Student: A tyrosine sits beside an arginine on one strand of our target, the transcriptional activator HlyU. How does a nanobody fit such a surface?
The target sequence is: MSFLKRLFGGGSSEAPAAKTTASDPVDYKGFSIQATPFQEGGQYQTCGVIRKEIGGETKEYRFIRADRFTSVDDATDITLRKAKQLVDEQGERLFQ
The starting nanobody is: EVQLVESGGGLVQPGGSLTLSCAASGSTISDLYLAWYRQAPGKKRELVAGIDVLGIPDYMDSVKGRFTISRDNAKNSVYLQMNSLRAEDTAVYYCAAIELGPSGNTAYWGQGTLVTVSS

Tutor: Both the structures and the outcomes we discuss are computed predictions about the interface, not measurements. Each variant is built on, and compared with, the best design so far, called the reference. Numbering runs sequentially along each chain rather than following an antibody scheme.

Student: In the binder's CDR3 loop, L100 rests against target R62, F63 and I64. What does L100I do?

Tutor: Predicted binding is weaker. Isoleucine touches the same residues, so the contacts don't explain it; its earlier branching may fit less comfortably.

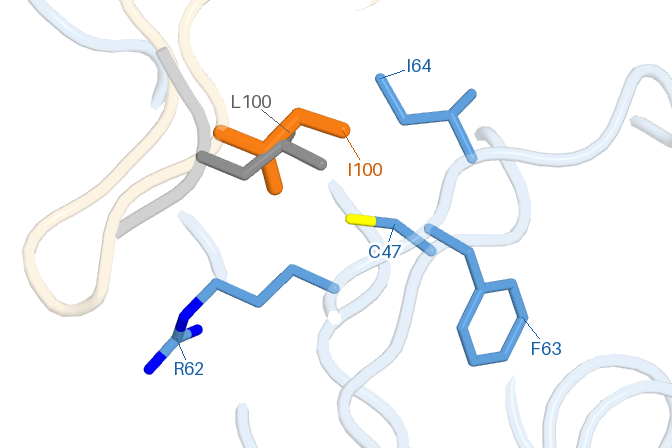
L100I with target R62, F63 and I64; the old side chain is gray, the new one orange and target residues blue. Each close-up shows one of several predicted models, with close polar atoms joined by dashes; a bond that most other predictions lack is treated as absent in the text.

Student: Binder Y33, in CDR1, touches target I64, and I56, in CDR2, touches target Q90. What about Y33L/I56L?

Tutor: The modelled interface deteriorates sharply, and the binder cannot be placed reliably. Losing the ring against I64 may matter, but either mutation could be responsible.

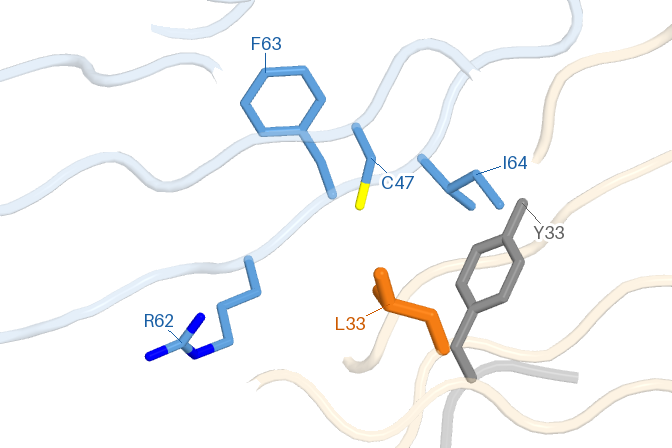
Y33L with target R62, F63 and I64.

Student: CDR2's D52 hydrogen-bonds to that target tyrosine, Y61, while CDR3's S103 has no steady partner. And D52M/S103W?

Tutor: The predicted effect is strongly negative, with no trustworthy arrangement. Methionine presumably cannot replace aspartate's hydrogen bond, though the bulky tryptophan could also interfere.

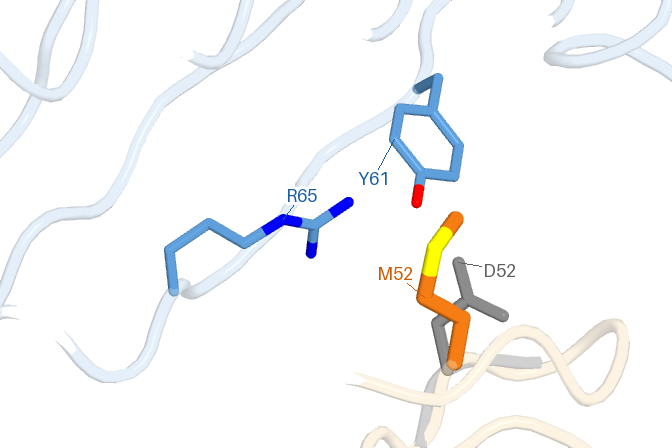
D52M overlaid on the reference pose, with target Y61 and R65.

Student: L100G/Y108F changes the leucine lying along target R62, F63 and I64, and a CDR3 tyrosine that grazes target S13. What happens?

Tutor: Predicted affinity decreases greatly, and the binder's position becomes uncertain. Glycine has no side chain to cover that strand, a plausible cause that this pair doesn't isolate.

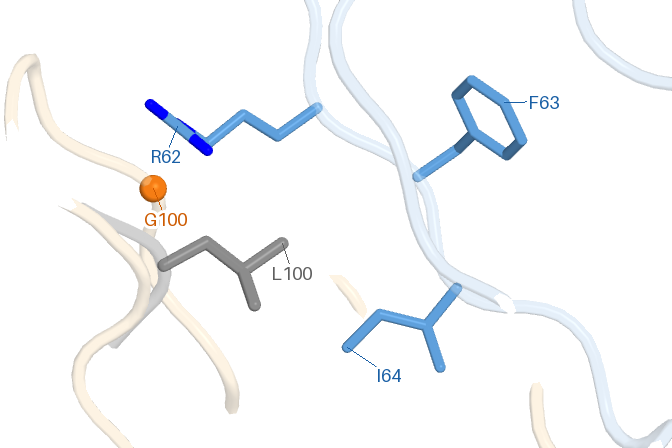
L100G with target R62, F63 and I64.

Student: CDR3's N105 pairs backbone to backbone with target A18. Suppose it changes along with Y61's partner, in D52S/N105F?

Tutor: Predicted binding is much weaker, and no dependable complex emerges. Serine may be too short to reach Y61, or phenylalanine may disturb the backbone pairing.

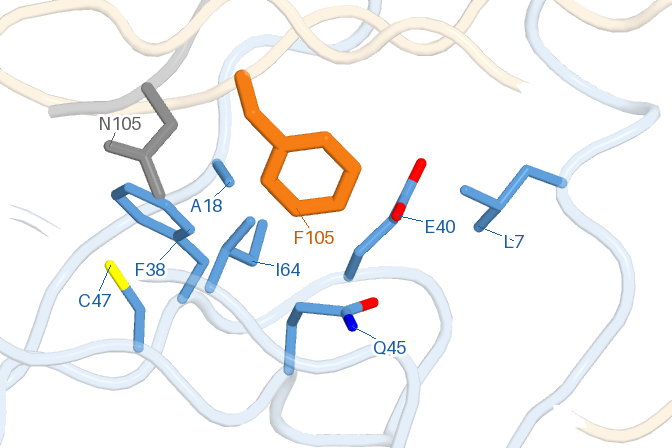
N105F with target A18, F38 and C47.

Student: CDR2's D58 lies against target R65 and hydrogen-bonds to the A66 backbone. How does D52R/D58G, which also replaces Y61's partner, fare?

Tutor: The modelled interface deteriorates severely, leaving the placement unresolved. Removing both negative charges and adding a positive one near R65 could be unfavorable.

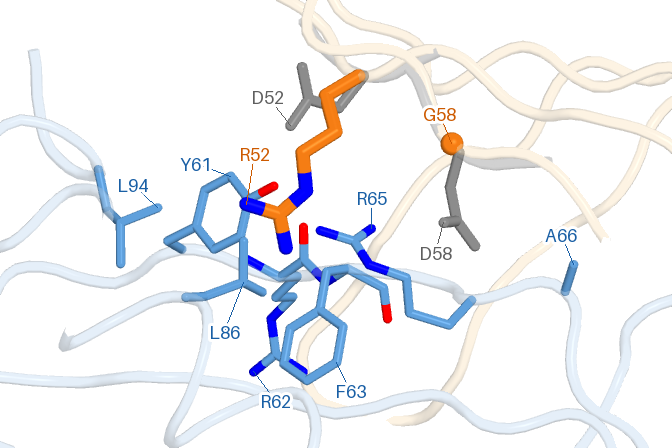
D52R/D58G overlaid on the reference pose, with target Y61, R65 and A66.

Student: CDR3's A107 only brushes target A15. What if it changes together with the leucine on R62, F63 and I64, in L100I/A107F?

Tutor: Predicted binding is essentially unchanged, so the starting design remains the reference. I100 keeps the leucine's partners, F107 meets target F38, and binder Y33 gains a hydrogen bond to the I64 backbone. Since L100I alone is unfavorable, the aromatic contact probably compensates.

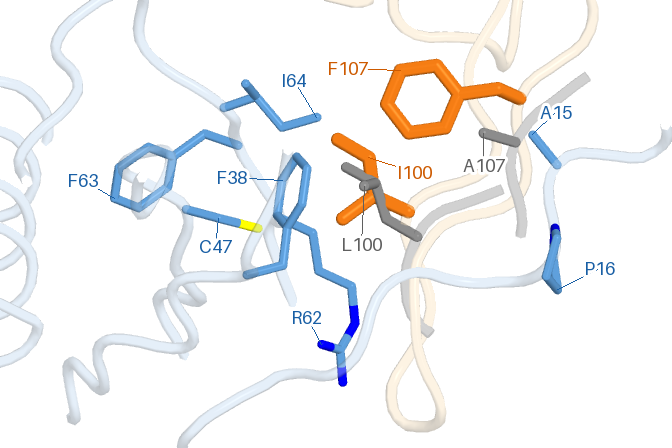
L100I/A107F with target F38, R62, F63 and I64.

Student: What about D52F alone, replacing Y61's hydrogen-bond partner with a ring?

Tutor: Predicted affinity decreases steeply, with no credible binding geometry. Here the loss belongs to position 52, suggesting that a small, charged acceptor suits the tyrosine's hydroxyl better than a bulky hydrophobe.

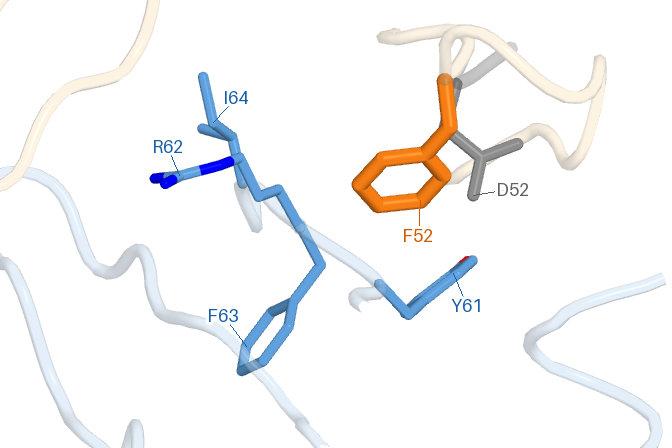
D52F with target Y61, R62 and F63.

Student: D52N/I56L keeps similar sizes opposite target Y61 and Q90. What follows?

Tutor: The predicted effect is heavily negative, and the contacts are too uncertain to read. Aspartate's charge may matter, but I56L, also present in an earlier losing pair, clouds that inference.

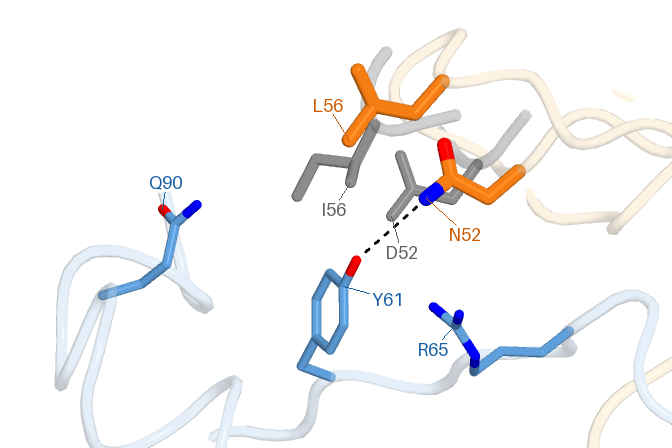
D52N/I56L with target Y61, R65 and Q90.

Student: CDR2's L54 nestles against target Y61 and L94. What does L54S do?

Tutor: Predicted binding is weaker. Serine merely skims target L94 and Q96. Binder Q3 now touches target S12, and binder Y33 bonds to the I64 backbone, but these apparently cannot repay the lost hydrophobic packing.

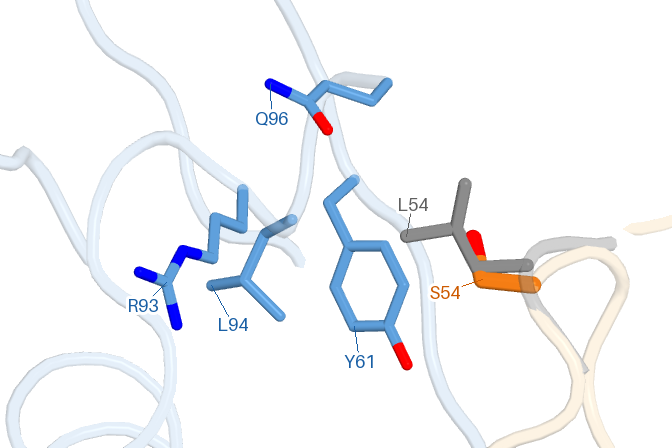
L54S with target Y61, L94 and Q96.

Student: L100E/N105F replaces the leucine covering target R62, F63 and I64, and the asparagine paired with target A18. How does that turn out?

Tutor: The modelled interface deteriorates badly, with no reliable position for the binder. Glutamate may be poorly suited to the nonpolar F63 and I64, even with R62 nearby. N105F could also contribute, since it appears in another losing pair.

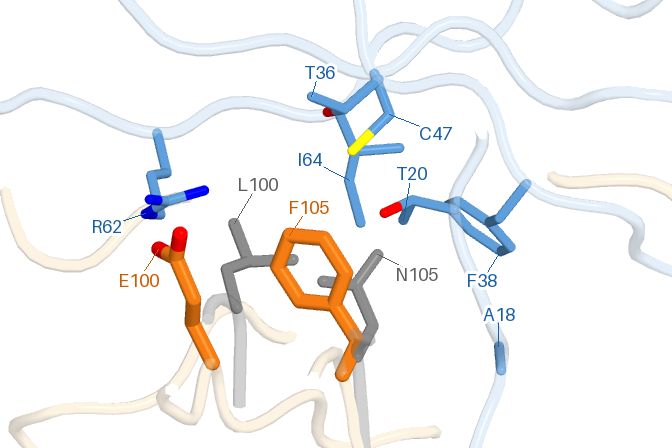
L100E/N105F overlaid on the reference pose, with target A18, F38, R62 and I64.

Student: What of D52V/Y108W, changing the aspartate bonded to target Y61 and the tyrosine at the edge of target S13?

Tutor: Predicted binding is far weaker, and how the chains meet is unclear. Valine cannot accept a hydrogen bond through its side chain, which is a likely cause, although the larger tryptophan may share the blame.

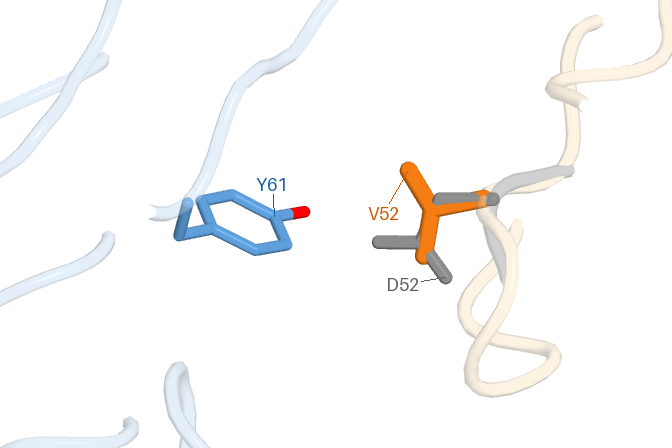
D52V overlaid on the reference pose, with target Y61.

Student: And I56H, where isoleucine leans on Q90 in the target's helix?

Tutor: Predicted affinity decreases. Histidine keeps that contact and hydrogen-bonds to Q90, binder Y33 bonds to the I64 backbone, and the binder shifts. These gains don't explain the loss; perhaps burying a polar ring costs more than its bond returns.

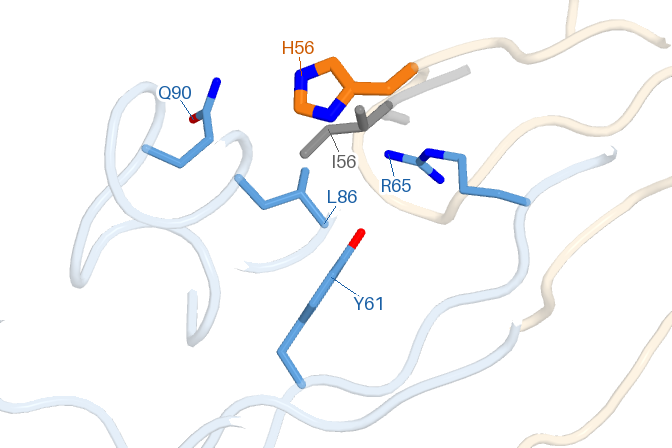
I56H with target L86 and Q90.

Student: L54I/G104L alters the leucine on target Y61 and L94, plus a CDR3 glycine that hardly reaches target A18. What is the result?

Tutor: The modelled interface improves, making this the reference. I54 retains both partners, while L104 lies along target A17, A18 and K19. The binder shifts: its S103 hydrogen-bonds with target T20 and its N105 touches target F38, while its K44 leaves target G41 and its P102 leaves target R62. Closer pairing with CDR3 seems the likely benefit, though neither mutation is tested alone.

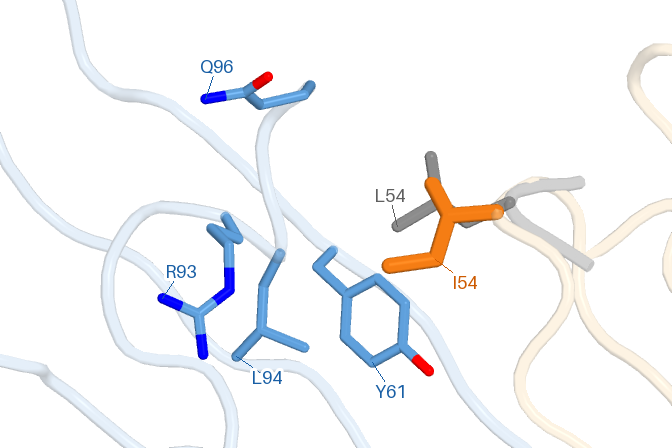
L54I with target Y61, R93 and L94.

Student: In this reference, binder A107 shares a backbone hydrogen bond with target P16. What does A107F do by itself?

Tutor: Predicted affinity increases, and the mutation joins the reference. F107 keeps the backbone bond and sets its ring against target F38, while binder P102 returns to R62. The ring probably supplies packing beyond alanine's reach, consistent with its apparent compensation for L100I.

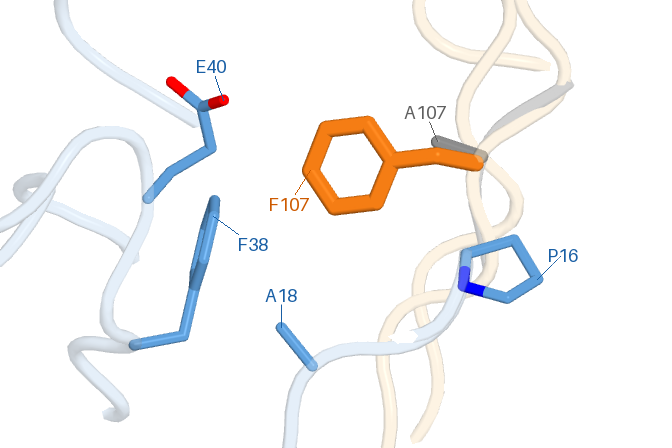
A107F with target P16, A18 and F38.

Student: CDR2's Y59 just grazes target A66, and binder N105 now both pairs with A18 and touches F38. What about Y59P/N105Q?

Tutor: The predicted effect is strongly negative. P59 still grazes A66, and Q105 touches F38 but loses the A18 bond. Backbone hydrogen bonds from binder S103 to target T20 and binder F107 to target P16 also go, as does binder L47's contact with target Q45. The longer glutamine may push CDR3 out of alignment, or proline may distort the binder's backbone.

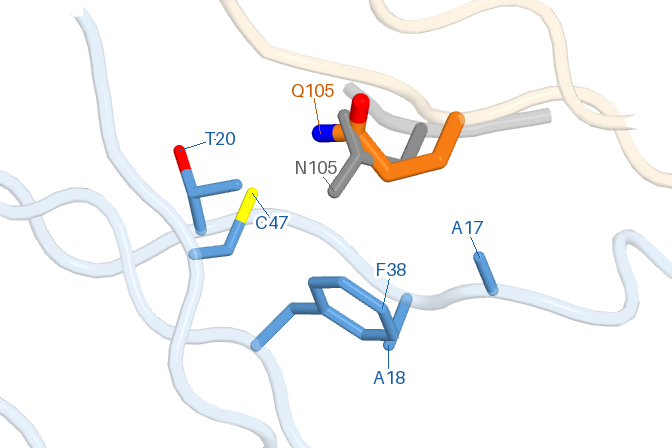
N105Q with target A18, T20 and F38.

Student: And D52Y/N105L, changing that same asparagine along with the aspartate bonded to target Y61?

Tutor: Predicted binding is much weaker. Y52 rests on target Y61 and R62 without the hydrogen bond. L105 keeps the A18 pairing and touches target T20 and F38, while binder L47 and P102 lose target Q45 and R62, respectively. Every variant replacing D52 fares poorly, so that mutation is the likelier cause.

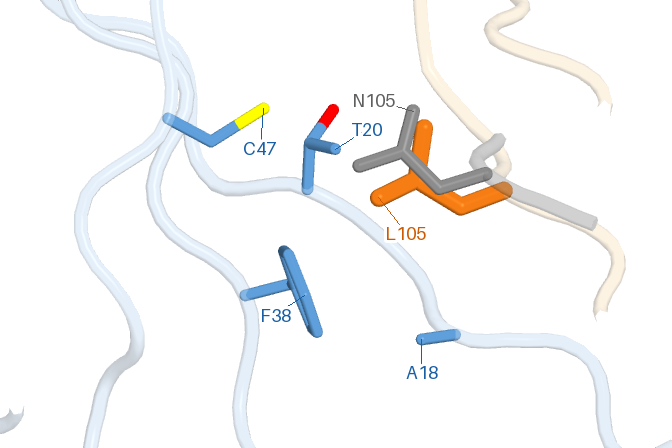
N105L with target A18, T20 and F38.

Student: In the reference, binder Y33 touches target I64 and bonds to its backbone. Binder P102 touches target R62 and makes a backbone hydrogen bond to target T20. What happens with Y33F/P102E?

Tutor: Predicted binding is stronger, so both mutations are kept. F33 still covers I64 without the hydrogen bond. E102 forms salt bridges with target R51 and R62, although it sits near the like-charged target E60, and binder N105 loses contact with F38. The salt bridges plausibly outweigh those costs, but the two mutations are not separated.

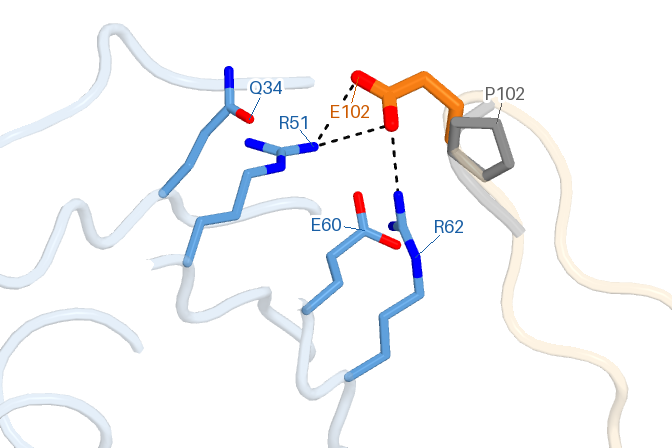
P102E with target R51, E60 and R62.

Student: Which design comes out best overall?

Tutor: The one carrying Y33F/L54I/P102E/G104L/A107F. Its predicted binding is far stronger than the starting design's, and its interface is modelled with confidence.
Its sequence is: EVQLVESGGGLVQPGGSLTLSCAASGSTISDLFLAWYRQAPGKKRELVAGIDVIGIPDYMDSVKGRFTISRDNAKNSVYLQMNSLRAEDTAVYYCAAIELGESLNTFYWGQGTLVTVSS

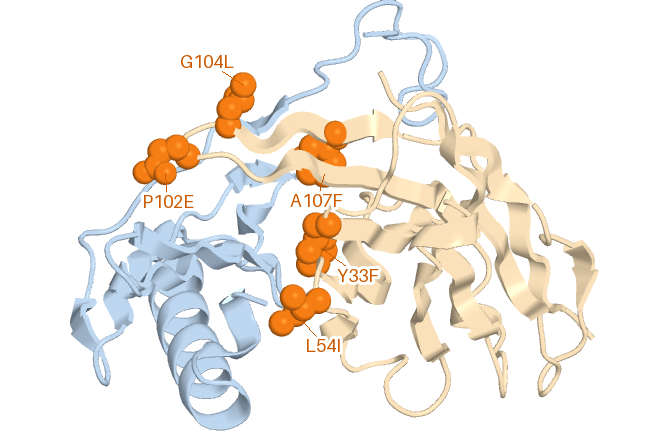
The whole final complex, with the target pale blue, the binder pale orange and side chains that differ from the start as orange spheres.

Student: So what does this target want from a binder?

Tutor: The predictions favor a core built on the target strand from Y61 to I64: binder D52 hydrogen-bonding to Y61, leucine at 100 along the strand, and an aromatic ring at 33 joining binder I98 on I64. Aliphatic side chains at 54 and 56 suit the neighboring target L94 and Q90. Binder D58 holds the target's A66 backbone, while framework R45 and E46 form salt bridges with target E40 and R68.

In CDR3, they favor backbone pairing with target P16, A18 and T20, and phenylalanine at 107 against target F38, the one gain traced to a single mutation. Leucine at 104 and glutamate at 102, facing the target's arginines, also look helpful, though each arrives with a second mutation. The predictions argue against replacing D52, putting polar residues at 54 or 56, swapping leucine 100 even for isoleucine, or disturbing the backbone pairing around N105.